Student: What are the two sequences?

Tutor: The target is a Poribacteria glycosyl hydrolase family 32 N-terminal domain-containing protein: MYHSPSPELEHLIKVLESVPNSETYVYQLRDDQQKTMDCLKAFQRAEGQYISVSHSLQNGVFGIQLSRSDDLLNWTYADTLDIHAPQANIWPTENGAHLLAYEKDAPNSFWIRLRFYADFDSFCAEYDIQQSLGPTAEGKPSFDSVKLASNQLSQSEIDLRFHYYKDAEVDRLAVGRLVGSRLW

The starting binder is a nanobody: QVQLQESGGGLVQAGGSLRLSCAASERTLGNYSMGWFRQGPGKEREFAAAITSIGGSTYYADSVKGRFTISRDNDKNTVYLQMNSLKPDDTAVYYCAADNFFFFIILILPEDYDYWGQGTQVTVSS

Here is the predicted structure of the unmutated complex.
Amino acid sequence: MYHSPSPELEHLIKVLESVPNSETYVYQLRDDQQKTMDCLKAFQRAEGQYISVSHSLQNGVFGIQLSRSDDLLNWTYADTLDIHAPQANIWPTENGAHLLAYEKDAPNSFWIRLRFYADFDSFCAEYDIQQSLGPTAEGKPSFDSVKLASNQLSQSEIDLRFHYYKDAEVDRLAVGRLVGSRLW
Amino acid sequence: QVQLQESGGGLVQAGGSLRLSCAASERTLGNYSMGWFRQGPGKEREFAAAITSIGGSTYYADSVKGRFTISRDNDKNTVYLQMNSLKPDDTAVYYCAADNFFFFIILILPEDYDYWGQGTQVTVSS
Repeated sequence: MYHSPSPELEHLIKVLESVPNSETYVYQLRDDQQKTMDCLKAFQRAEGQYISVSHSLQNGVFGIQLSRSDDLLNWTYADTLDIHAPQANIWPTENGAHLLAYEKDAPNSFWIRLRFYADFDSFCAEYDIQQSLGPTAEGKPSFDSVKLASNQLSQSEIDLRFHYYKDAEVDRLAVGRLVGSRLW
Repeated sequence: QVQLQESGGGLVQAGGSLRLSCAASERTLGNYSMGWFRQGPGKEREFAAAITSIGGSTYYADSVKGRFTISRDNDKNTVYLQMNSLKPDDTAVYYCAADNFFFFIILILPEDYDYWGQGTQVTVSS
């Protein structure tokens, strides 16, 4: 379960990737408050409801937003999890918990923030990769793998794929292993 | 520019042990995260073990976990790979690599290491 999206999530990804087709603008996702839902990532919880993270630009500021749906099409806004933050990705864990990875932006730097939620929006822990990854934000973090037995964060091993810029602003793609005894 | 030199390779019987060393040209080896990679016959270079610059956290590929131990001696400016219970499948050229950009993250892709040694051959006979 830790590194493969559900069949429903794979279908949603294909639908979202087809939105640029002519005459498909009606499928631009918006929540029940009419905010756009960009770069949406979703998973289905054990009770059947879908949960998503996305970002939306509101008043000039990107925010990571959490939403619920029963059908992957009609989304109810639930919470704004962080601001100055786009490009979230999510990894469901046991008992309805999840990990979140996303970009944090500042005027001339960005970094990656990791968070653990024990339930839907029940924030438990966070870790910032404190080193600036570059002057222009395009971190695009994703989870290559997660080893996290029984949600014991101190024993986690997370392979995170992300972009960083070294020396001459050359875009590099890394897979970094983050070891939970040094994170949480 | 740090320069790295591996030593300690050779021929060993299966079940035996070998200790590889990686000497660095700079006295500040502790500022580098260090990795050992290996390339077997007909295979791509693969991650074996790493130690972070800060905290000294270690990580091992599943194929060597429990048999290999990475360590460093900053007084000698050297990183070691102790290899026990060697198998024929451990036959490879072993490379030492260094990174000074990330200090708390273990990089598993060879492409993320900018400094490399020339390699040392380890051959495990059956």

Student: Where do they meet?

Tutor: Mainly the binder's CDR3 loop lies against target residues 127–133 and strands carrying F162, Y164, K166 and R172–V179. Numbering is sequential along each chain, not an antibody scheme. Every structure and effect on binding here is computed, not measured.

Student: Binder F101 packs against target Q131, Y164 and K166, F104 against R182, and L107 grazes V175. What do F101Q, F104H and L107D do?

Tutor: The mutant ranks far worse than the start, with no reliable pose. Making three hydrophobic side chains polar may cost too much packing.

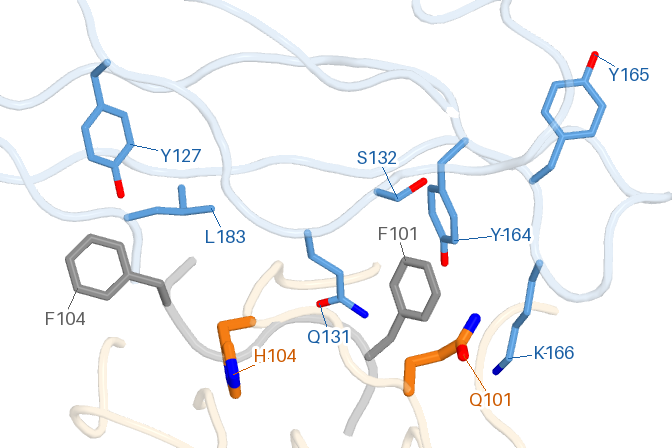
F101Q and F104H near target Q131, Y164 and K166, with old side chains gray, new ones orange and target residues blue. Dashes in these pictures mark polar contacts in a single prediction; the discussion ignores those that don't recur across predictions.

Student: And G55F, I106H and D112Y? Binder G55 brushes R182, I106 pairs backbones with R177, and D112 hydrogen-bonds to Y164.

Tutor: Predicted affinity decreases sharply, and the placement is uncertain. Tyrosine may be too bulky for the aspartate's spot.

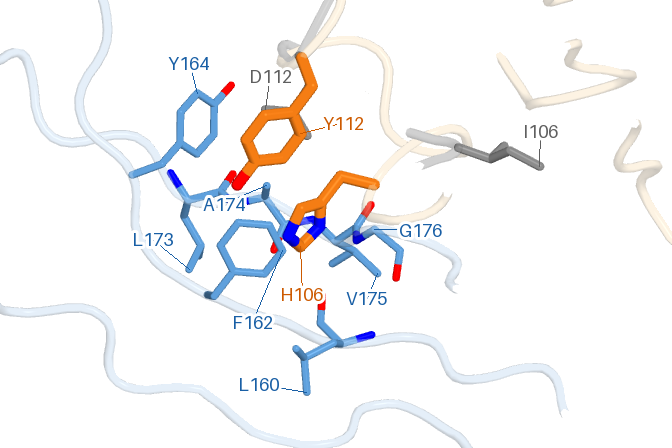
I106H and D112Y, laid onto the earlier pose, near target F162, Y164 and V175.

Student: What about G55D, L107G and L109Q? Binder G55 and L107 make only glancing contacts, while L109 rests on V175.

Tutor: This is expected to be a much weaker binder, with no settled pose. Removing both leucines plausibly strips hydrophobic cover from V175.

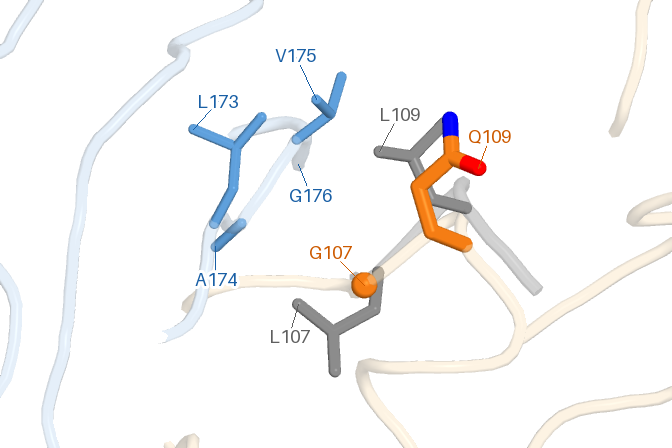
L109Q and L107G near target A174, V175 and G176.

Student: Binder D99 just reaches K166. Suppose D99N joins L109Y and D112S, at the V175 and Y164 contacts?

Tutor: The mutant is predicted to bind far worse and finds no dependable position. Losing two negative charges near target K166 and R172 could contribute.

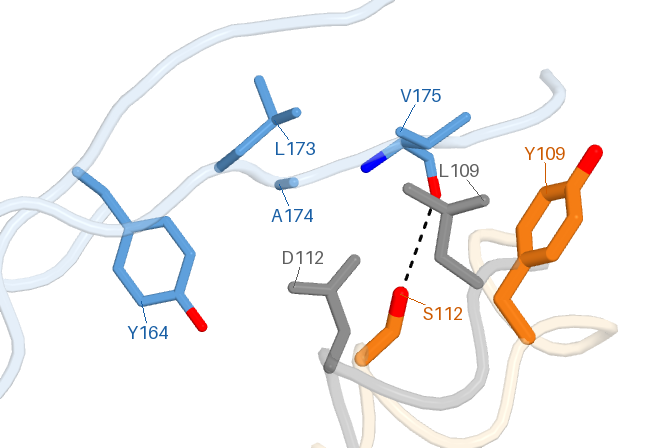
D112S and L109Y near target Y164, A174 and V175.

Student: How about S57Q, F104Q and L109I? Binder S57 skims R182, F104 leans on it, and L109 touches V175.

Tutor: Predicted affinity increases greatly, making this the running best. Q57 packs against R182, Q104 hydrogen-bonds to target Y127, and I109 keeps the V175 contact. Glutamine's amide may suit position 104 better than a ring, though no replacement is tested alone.

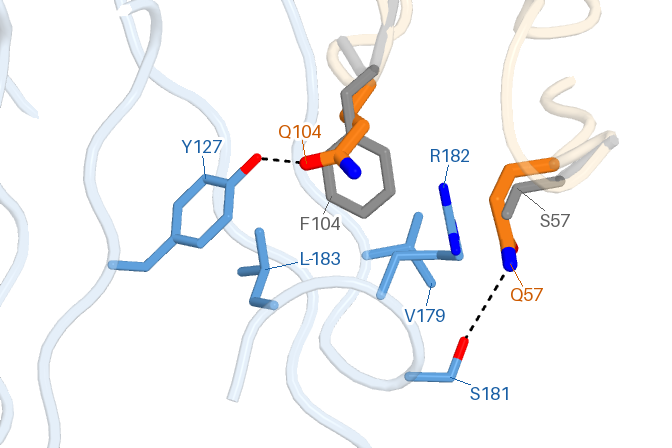
F104Q and S57Q near target Y127 and R182.

Student: From there, Y59F, F102Y and E111S? Binder Y59 touches R177, F102 sits among L133, F162, Y164 and A174, and E111 has a backbone hydrogen bond with R172.

Tutor: It ranks far below the running best, without a trustworthy pose. A hydroxyl at 102 may fit poorly among those largely nonpolar neighbors.

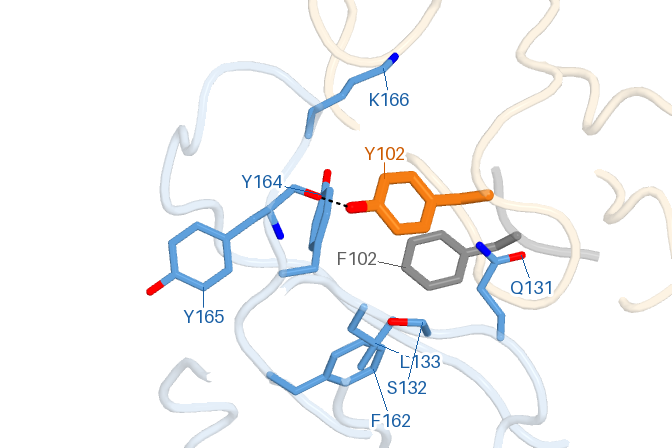
F102Y near target L133, F162 and Y164.

Student: What of I54F, L107P and I108E? Binder I54 has no stable contact, L107 grazes V175 and G176, and I108 packs and pairs backbones with V175.

Tutor: They are expected to reduce affinity severely, and the pose is unresolved. Proline could distort the paired backbone, while glutamate brings charge to a nonpolar contact.

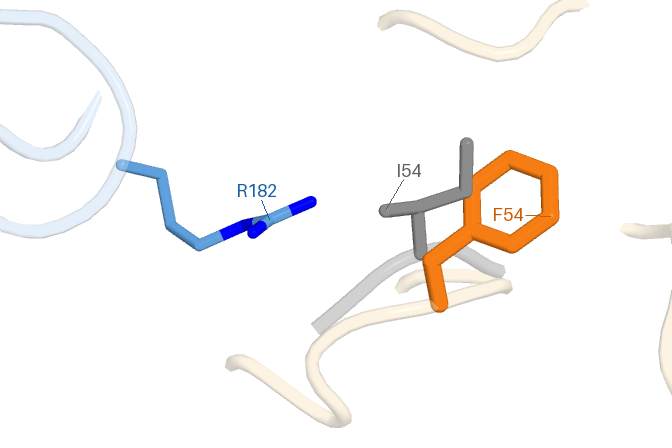
I54F, laid onto the earlier pose, near target R182.

Student: And I54W, I105T and D112F? Binder I54 is free of the target, I105 nestles against F162, G176 and L178, and D112 hydrogen-bonds to Y164 and V175's backbone.

Tutor: The mutant ranks much worse, with no convincing placement. Threonine offers less hydrophobic surface, and phenylalanine cannot make aspartate's hydrogen bonds.

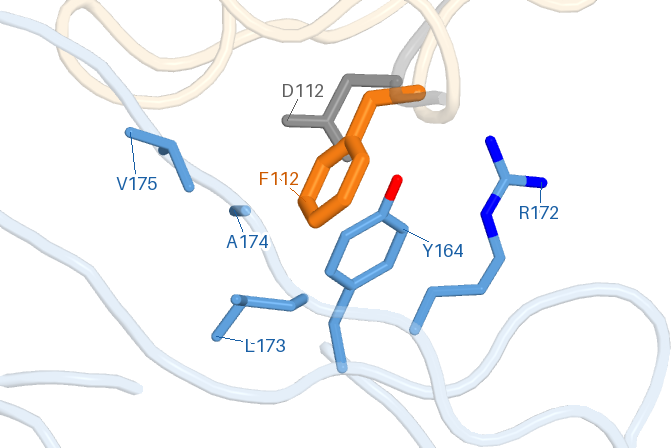
D112F, laid onto the earlier pose, near target Y164, A174 and V175.

Student: Binder Y59 packs against R177, and I106 pairs with its backbone. What happens with Y59G and I106L?

Tutor: This is predicted to bind better and becomes the running best. G59 loses contact, but L106 keeps the pairing and packs against R177. Binder Y60 gains a backbone hydrogen bond to R177, and D62 a salt bridge with K147, although it also nears negative E157. Removing the ring may let the framework settle closer.

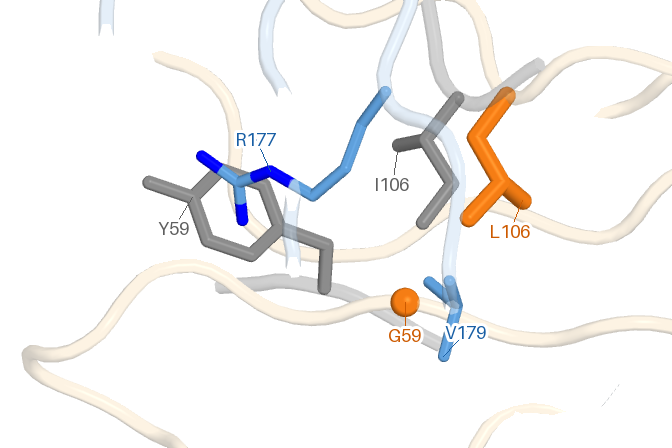
I106L and Y59G near target R177 and V179.

Student: What about G55D, F102I and I108L? Binder G55's backbone now bonds to R182, F102 touches Q131, L133, F162, Y164 and A174, and I108 pairs with V175 and touches D159.

Tutor: Predicted affinity increases, so this is now the running best. D55 has no lasting contact and I102 retains only Y164. However, L108 keeps its pairing and lies along V175, G176 and R177, and binder D62 no longer crowds E157. A closer fit along that strand may outweigh the losses.

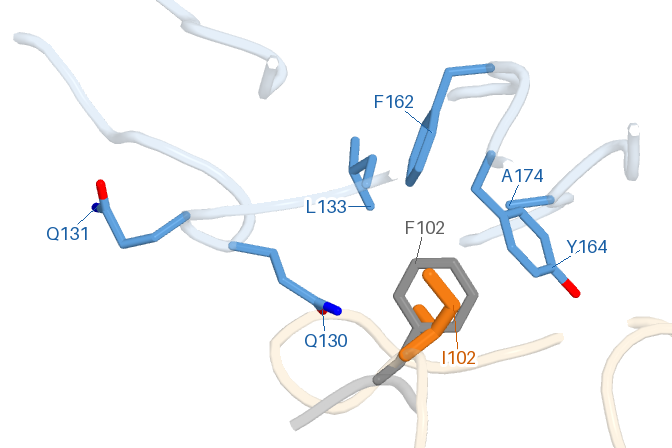
F102I near target L133, F162 and Y164.

Student: Binder Q104 now hydrogen-bonds to Y127 and the backbones of D128 and Q130. How does Q104S fare with L108I, at the V175–R177 contact?

Tutor: It ranks worse. S104 still bonds to Y127 and Q130 but loses D128 and packing on I129, while I108 trades G176 for D159. Binder I102 and D112 also lose interactions with Y164. Serine's shorter reach or isoleucine's different branching could be responsible.

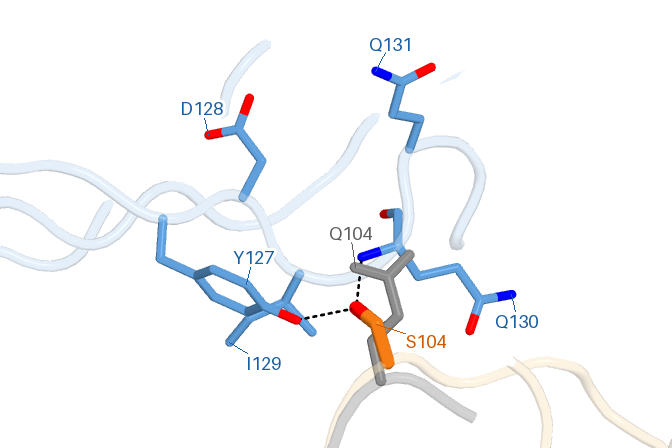
Q104S near target Y127, D128, I129 and Q130.

Student: And D99R with F101V? Binder D99 now forms a salt bridge with K166, and F101 packs against L133, Y164 and K166.

Tutor: The pair is expected to reduce affinity greatly. R99 hydrogen-bonds to Y164 but sits near positive K166 and R172, and V101 loses touch with the target. Repulsion and lost packing probably both matter.

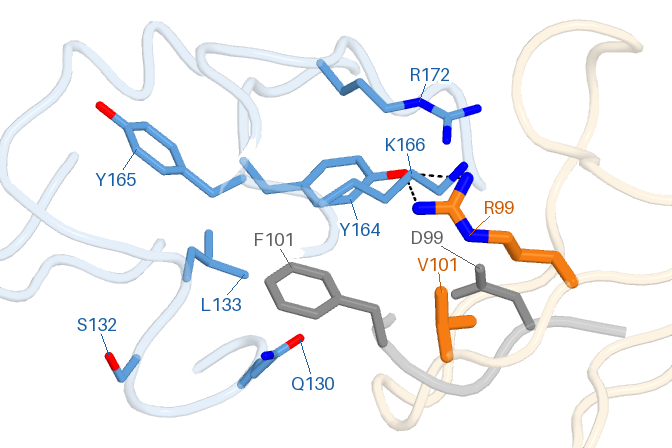
F101V and D99R near target L133, Y164, K166 and R172.

Student: What about L106F, I109M and D112E? Binder L106 contacts R177, I109 touches V175, and D112 bonds to Y164 and V175's backbone.

Tutor: The mutant is predicted to bind much worse. F106 adds contact with V179 and M109 stays on V175, but E112 loses Y164. Since the charge is preserved, side-chain length may matter at 112.

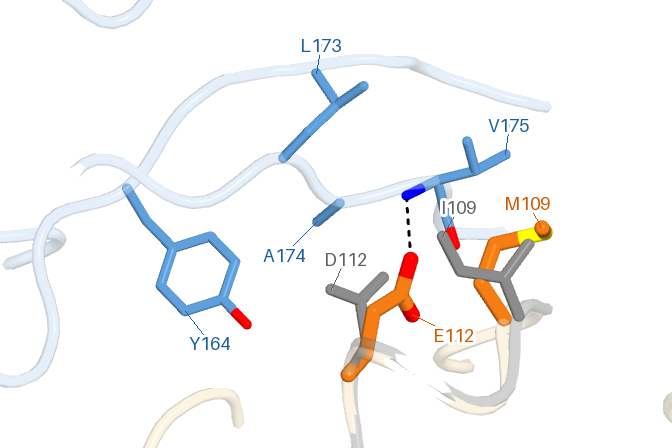
D112E and I109M near target Y164, A174 and V175.

Student: Binder F101 rests on Y164, I105 reaches I129, F162 and G176–L178, and D114 forms salt bridges with K166 and R172. What do F101Y, I105G and D114N do?

Tutor: Predicted affinity decreases steeply, with no credible pose. Glycine removes a well-packed side chain and asparagine removes the charge, so the tyrosine need not be responsible.

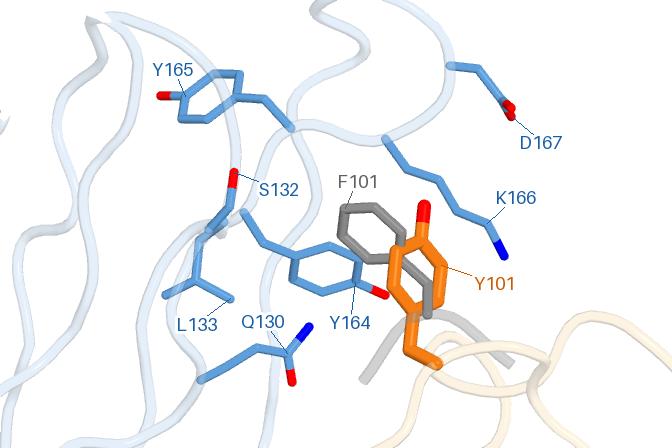
F101Y, laid onto the earlier pose, near target L133, Y164 and K166.

Student: And L106Y with L108V, where the binder's leucines lie along V175–R177?

Tutor: Expect a far weaker binder. Both backbone pairings persist and Y106 reaches V179, but V108 loses G176 and R177. Valine may be too short, or the ring awkward, though the contacts hardly explain so large a drop.

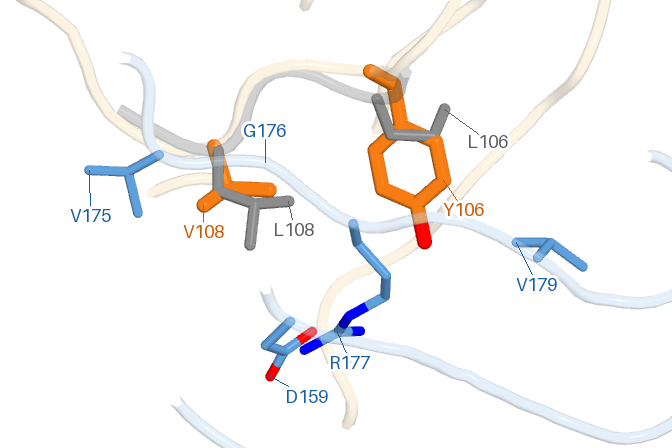
L106Y and L108V near target V175, G176, R177 and V179.

Student: What about L106N and D112N, at the binder's contacts with R177 and with Y164 and V175?

Tutor: The mutant ranks far worse and cannot be placed reliably. Asparagine is probably a poor substitute for leucine's packing, aspartate's charge, or both.

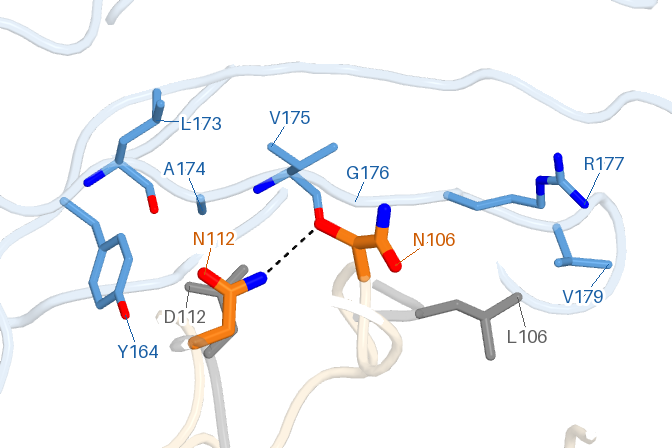
D112N and L106N near target Y164, V175 and R177.

Student: Which design is best overall?

Tutor: The one carrying G55D, S57Q, Y59G, F102I, F104Q, I106L, I108L and L109I. It ranks far better than the start, with a confidently predicted interface: QVQLQESGGGLVQAGGSLRLSCAASERTLGNYSMGWFRQGPGKEREFAAAITSIDGQTGYADSVKGRFTISRDNDKNTVYLQMNSLKPDDTAVYYCAADNFIFQILLLIPEDYDYWGQGTQVTVSS

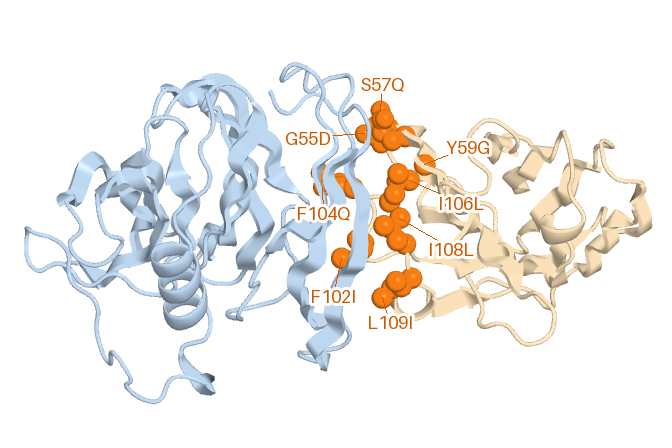
The final complex, with the target pale blue, the binder pale orange and side chains that differ from the start as orange spheres.

Student: So what does this target want?

Tutor: The predictions favor a CDR3 that pairs backbones with target V175 and R177 through leucines at binder 106 and 108, flanked by aliphatic I105 and I109. They favor binder F101 and I102 against Y164, and glutamine at 104 bonding along target 127–130. Binder aspartates suit the rest: D112 for Y164 and V175's backbone, D99 for K166, and D114 for K166 and R172.

Because replacements come in groups, individual effects remain inferences. Still, the predictions argue against replacing D112, putting positive charge at 99, shrinking 101 or 105, placing rings at 106, or making the side chains along the paired strand polar.